# Mutating a minibinder against a Pseudomonas protein

The target was the Replication protein A C-terminal domain-containing protein from Pseudomonas.

Target sequence: MLKRAKKAILDSGDFLPQDQIAQRLGLPPTTLKAALDEWETEGHIFSIQDSGCSLFPTYVFQDRTEHGPMPELTAILDVLRTKKDGWGIAFWFASSNGYIGGCRPQDVLFSDADKLLLAATDEVSGVTHG

Starting binder sequence: SFVEENFDEILEKAPHYGISEDILRLLIREYGDDDARSPEELLDALRFEKNSPEFKEAYKKYLA

Predicted starting complex, target first:
């Protein structure tokens, strides 16, 4: 069950290792590796662990020329991390969410970040919502 | 199994994930084995699977 769900995320193409993120963004791999390490330490991005490898979400980068995750992501992650690890956050971003009209959070991150912050706050509050 | 040992807690928490008891039991039946370490880890994954095409098809058969 959990293995099946993780495999679906891994097969989706939504998470990539550092070198493939660098290729997508058109950045030198060593430059991006240092940046990803710093962003994760500072709470600006999250990762999932698969077989000892860190994989990073592709959907937090809107533009090949941008050098960082969407800025509003930090507040959303600060809330989610009170209850969830990286895989829990990945599942939340990938799951249809009634608070945002049944959309997946990952699909509306750039258009509705303030609503996602409210949805994340609701997620960790323990109150049931459809 | 984890589910058998922790079912009462999983069931208690499921409504926070938008999962009814009937849906919970169907998800567990369809996807079986579990290596989760907490009810929350399980429920995060189950909510994700609830939206899969495979589960939607299983749910149609359940209602039939």
């Amino acid at each position: 069950m959990l293995k099946r769900a993780k495999k679906a995320i891994l097969d989706s193409g939504d998470f990539l290792p550092q070198d493939q993120i660098a290729q997508r963004l058109g950045l030198p791999p060593t430059t991006l590796k240092a940046a990803l390490d710093e962003w994760e330490t500072e709470g600006h991005i999250f990762s999932i662990q698969d077989s000892g490898c860190s994989l990073f979400p592709t959907y937090v980068f809107q533009d090949r020329t941008e050098h960082g995750p969407m800025p509003e992501l930090t507040a959303i992650l600060d809330v989610l991390r009170t209850k969830k690890d990286g895989w829990g956050i990945a599942f939340w971003f990938a799951s249809s969410n009634g608070y945002i009209g049944g959309c997946r959070p990952q699909d509306v991150l750039f258009s509705d970040a303030d609503k996602l912050l409210l949805a994340a706050t609701d997620e960790v509050s323990g109150v049931t919502h459809g | 199994s984890f589910v058998e040992e922790n079912f009462d807690e999983i069931l208690e928490k499921a409504p926070h994930y938008g999962i009814s008891e009937d849906i919970l039991r169907l998800l567990i039946r369809e996807y079986g084995d579990d290596d989760a370490r907490s009810p929350e880890e399980l429920l995060d994954a189950l909510r994700f699977e609830k939206n899969s095409p495979e589960f939607k098809e299983a749910y149609k058969k359940y209602l039939a």

All structures and binding outcomes here were predicted by computation, and none was measured.

## 1. D33G, L46Y and S52M

Together, D33G, L46Y and S52M made predicted binding stronger, and this variant became the template for further mutation. Tyr46, in binder helix 3, lay against target Met1 as leucine had, while position 52 still had no steady partner. Loop residue 33 lost its backbone hydrogen bond to Met1, but binder Asp35 gained hydrogen bonds to the backbone of target Met1, Leu2 and Lys3. Glycine may have let the loop settle, though no mutation was tested alone.

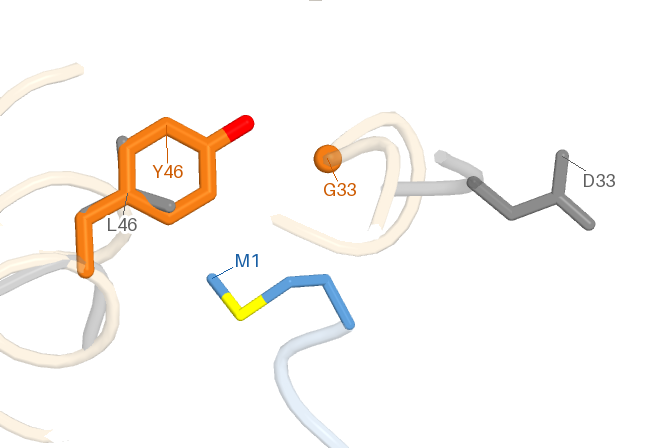
D33G and L46Y near target Met1, with the old binder overlaid on the new pose, old side chains gray, new ones orange and target residues blue. Here and below, any dashes link polar atoms that lie close in one sampled model; the text goes by what most predictions agree on, which may be fewer bonds.

## 2. F48V

F48V made predicted binding much weaker. From helix 3, the phenylalanine had reached target Ala5, Ala8, Ile9, Phe91 and Ala94, with a backbone hydrogen bond to Ser95. Valine kept only Ala5 and Phe91, and was probably too short to fill this hydrophobic patch.

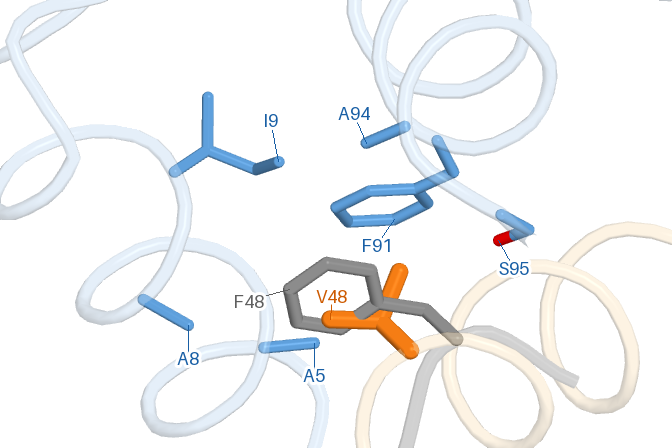
F48V among target Ala5, Ala8, Ile9, Phe91, Ala94 and Ser95.

## 3. L42F, Y46I and N51M

The predicted effect of L42F, Y46I and N51M, all in helix 3, was negative. Binder positions 42 and 46 both met target Met1, and Met51 spread across target Ser95, Ser96 and Arg104, where asparagine had only grazed Ser96. Binder Asp35, however, lost its hydrogen bond to Met1, which may have offset the added packing.

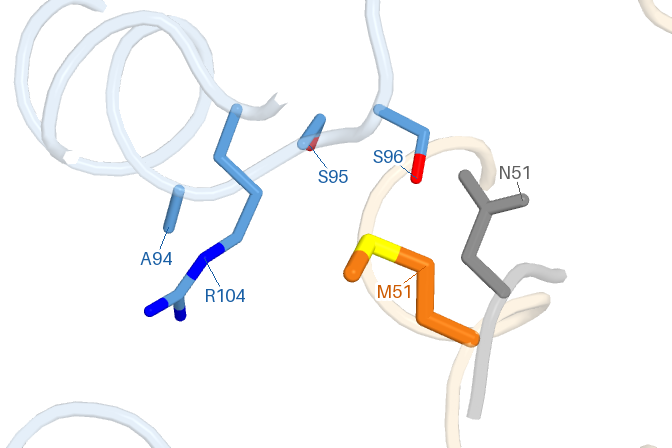
N51M beside target Ala94, Ser95, Ser96 and Arg104.

## 4. A36K

With the loop mutation A36K, predicted binding was far weaker. Lysine leaned on target Leu2, which alanine had only brushed, but binder Glu41 lost Leu2 and binder Asp35 lost its hydrogen bond to target Met1. The longer side chain seemed to displace its neighbours.

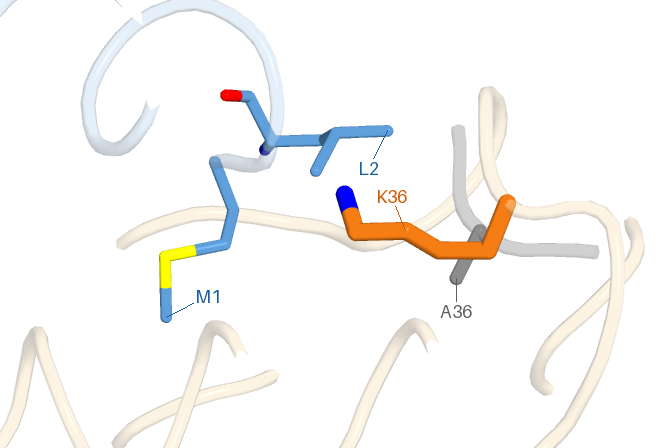
A36K next to target Met1 and Leu2.

## 5. E49R

E49R left predicted binding essentially unchanged, so the template stayed. In helix 3, glutamate had formed a salt bridge with target Arg4 and a hydrogen bond to the Ala5 backbone. Arginine instead bonded to the backbone of target Met1 and rested against Met1 and Ala5. Tolerance of the charge reversal suggested that the salt bridge contributed little overall.

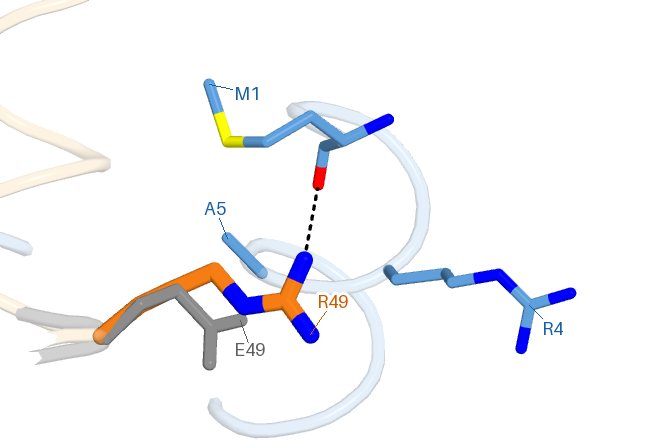
E49R with target Met1, Arg4 and Ala5.

## 6. H16G, D44M and Y46F

Combining H16G, D44M and Y46F had a strongly negative predicted effect. Gly16, in helix 1, lacked histidine's hydrogen bond to the target Glu123 backbone. Met44, in helix 3, touched target Lys84 and Gly88 but could not replace aspartate's salt bridge to Lys84. Binder Phe46 still met target Met1. The polar losses were plausible causes, but could not be separated.

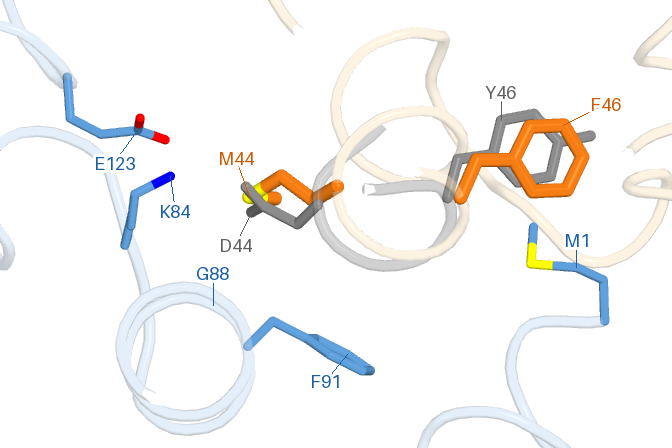
D44M and Y46F with target Met1, Lys84, Gly88, Phe91 and Glu123.

## 7. E49L

E49L had a positive predicted effect and was carried into the template. Leucine gave up the salt bridge to target Arg4 and nestled against Met1 and Ala5. Binder Tyr31 gained a backbone hydrogen bond with Met1, and binder Met52 reached target Ala8. An aliphatic side chain apparently suited these nonpolar neighbours better than either charge.

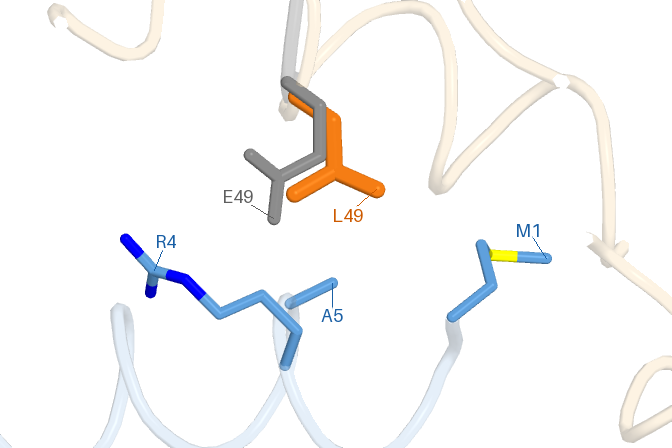
E49L beside target Met1, Arg4 and Ala5.

## 8. R47K

Predicted binding was weaker after R47K in helix 3. Lysine preserved the salt bridge with target Glu123 but lost arginine's contact with Ser95. The broad guanidinium group probably supplied useful packing as well as charge.

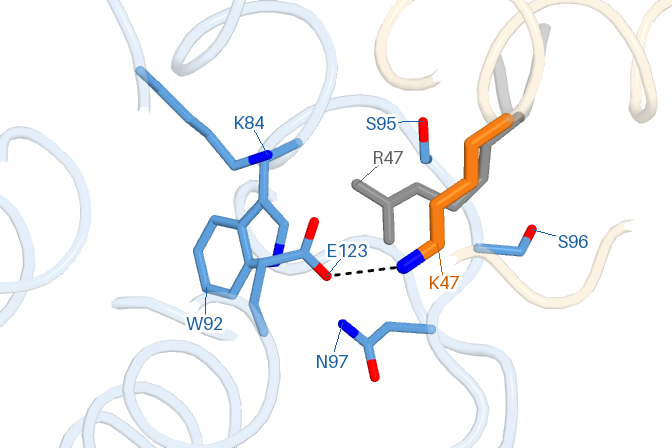
R47K among target residues including Lys84, Ser95 and Glu123.

## 9. L49Y

L49Y gave much weaker predicted binding. Tyrosine kept leucine's partners, target Met1 and Ala5, hydrogen bonded to their backbones and also reached Arg4. Elsewhere, binder Tyr31 lost its backbone bond to Met1, while binder Ala45 and Met52 came away from target Phe91 and Ala8, respectively. The ring may have been too bulky for the helix to seat closely.

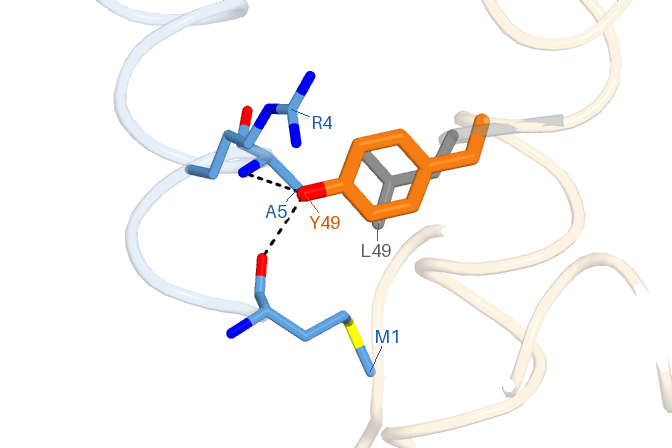
L49Y with target Met1, Arg4 and Ala5.

## 10. A36I

For A36I, the predicted effect was negative. Isoleucine made fuller contact with target Met1 and Leu2 than alanine had, but binder Asp35 lost its hydrogen bonds to both. As with lysine, a larger residue here appeared to disturb the loop's hold on the target backbone.

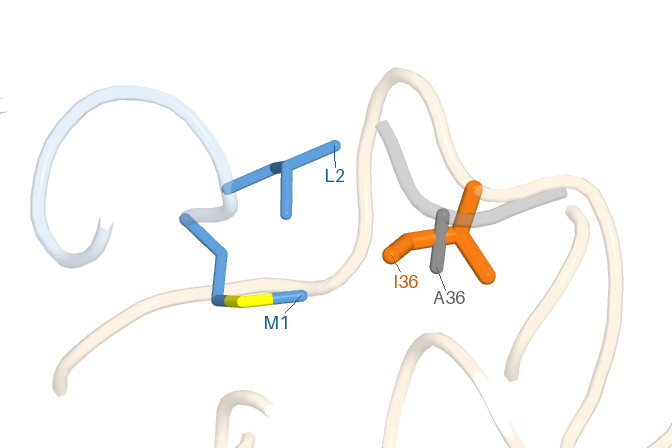
A36I next to target Met1 and Leu2.

## 11. A45N, R47K and M52Q

The variant carrying A45N, R47K and M52Q showed far weaker predicted binding. It could not be placed reliably on the target, so its contacts were uncertain. Binder Ala45 had faced target Met1 and Phe91, and binder Met52 had covered target Ala8. Polar amides at these nonpolar sites may have compounded the cost already seen for R47K.

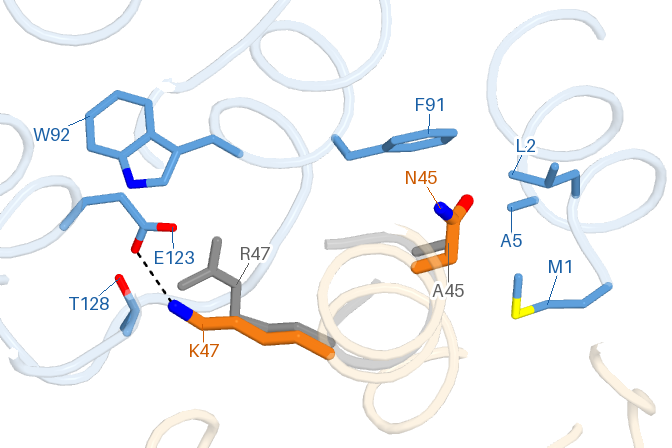
A45N and R47K with target residues including Met1, Phe91 and Glu123.

## 12. Y31R, G32V and E41M

Y31R, G32V and E41M together had a large negative predicted effect. At the end of helix 2, Arg31 abandoned tyrosine's contacts with target Met1 and Arg4. Binder Val32 now pressed against Met1, while binder Asp35 and Ala45 lost it. Binder Met41 kept target Leu2 and added Trp87 and Phe91, apparently too little to compensate for the rearrangement around Met1.

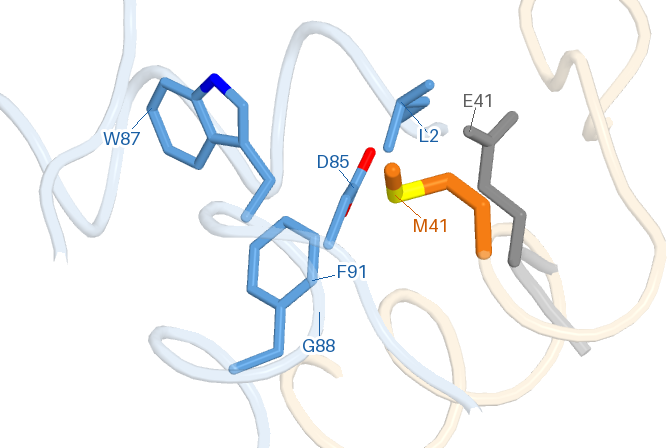
E41M among target Leu2, Asp85, Trp87, Gly88 and Phe91.

## 13. D8E, G33D and L49R

Predicted binding became much weaker with D8E, G33D and L49R. Position 8, in helix 1, stayed off the interface, and binder Arg49 kept target Ala5 but lost Met1. With aspartate restored at loop position 33, binder Asp35 also lost Met1. This fitted a role for glycine in shaping the loop, although removing Leu49 probably contributed too.

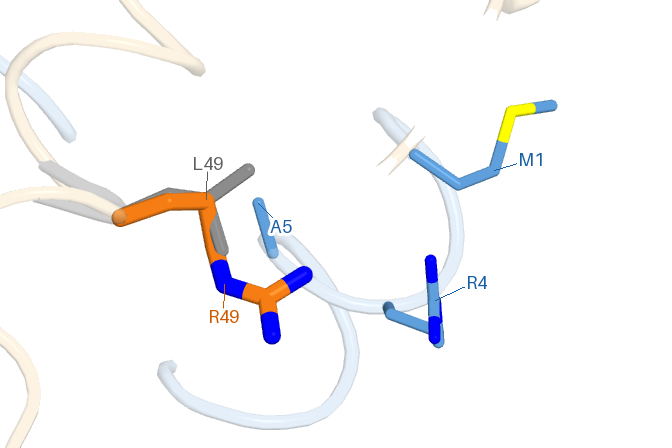
L49R near target Met1, Arg4 and Ala5.

## 14. E41G, A45Y and M52L

The predicted effect of E41G, A45Y and M52L was strongly negative. Gly41 lost glutamate's contact with target Leu2, which binder Tyr45 now reached, while binder Leu52 retained target Ala8. Binder Asp35 and Asp44 lost their packing against target Leu2 and Phe91, respectively. Tyrosine may have crowded the interface, or glycine may have loosened helix 3.

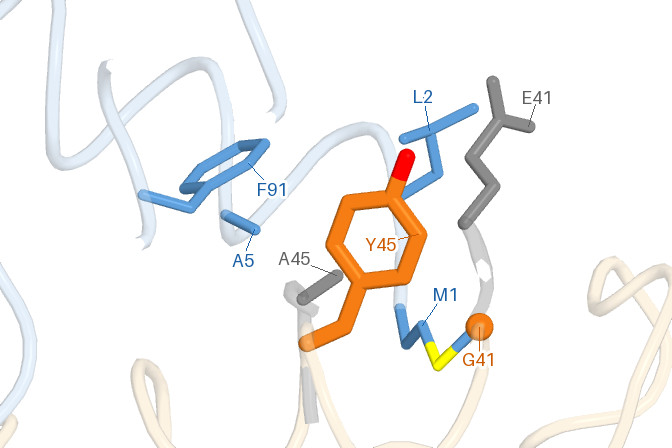
A45Y and E41G with target Met1, Leu2, Ala5 and Phe91.

## 15. M52R

M52R, in the loop after helix 3, made predicted binding weaker. Arginine still lay against target Ala8, and binder Glu30 gained a backbone hydrogen bond to target Arg4, so the contacts did not explain the decline.

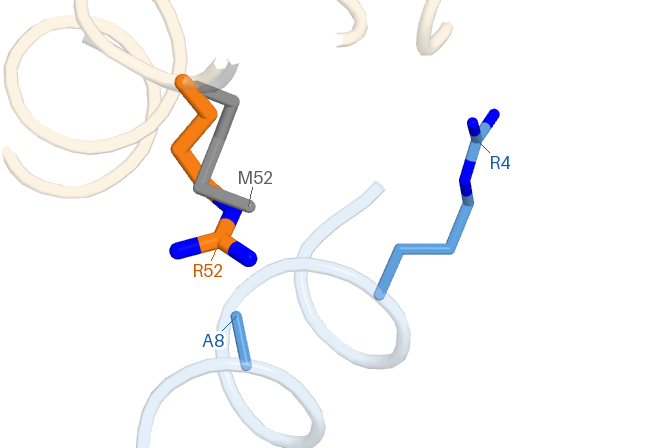
M52R beside target Arg4 and Ala8.

## 16. Y31S

With Y31S, predicted binding was much weaker. Serine kept the backbone bond and contact with target Met1, but replaced packing against target Arg4 with a hydrogen bond. Binder Glu54 also lost its salt bridge to Arg4, suggesting that the aromatic ring had helped position that arginine.

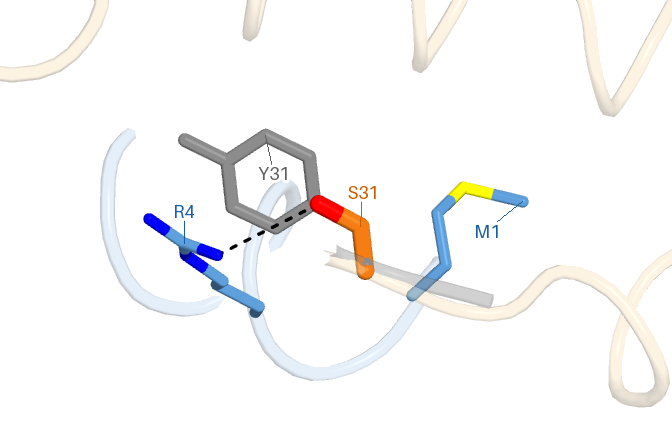
Y31S next to target Met1 and Arg4.

## What the predictions favored

The best design was variant 7, carrying D33G, L46Y, E49L and S52M. Its predicted binding was far stronger than the starting binder's, and its interface was modelled with confidence.

Final binder sequence: SFVEENFDEILEKAPHYGISEDILRLLIREYGGDDARSPEELLDAYRFLKNMPEFKEAYKKYLA

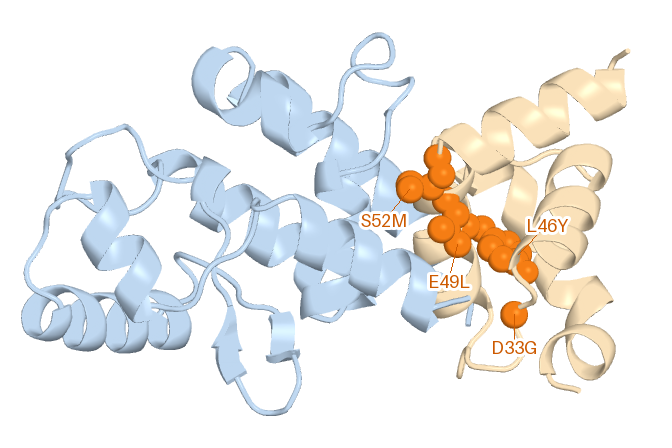
The final complex, with the target pale blue, the binder pale orange and side chains that differ from the start as orange spheres.

The predictions favored a hydrophobic face on binder helix 3, with aromatic Phe48 filling the patch around target Ala5, Ile9 and Phe91, and aliphatic Leu49 covering target Met1 and Ala5. At the edges, binder position 31 preferred tyrosine against target Arg4, position 47 arginine against target Glu123 and Ser95, and position 52 methionine against target Ala8. A small residue at binder position 36 seemed to let neighbouring Asp35 hydrogen bond to the backbone at the start of the target chain. Support for binder Gly33, Asp44, Ala45 and Tyr46 came only from combined mutations.

The changes to avoid were shrinking binder Phe48 or Tyr31, enlarging Ala36, and putting tyrosine or a charge in place of Leu49. Extra contacts from one side chain did not improve predicted binding when they cost the loop its hold on target Met1 and Leu2.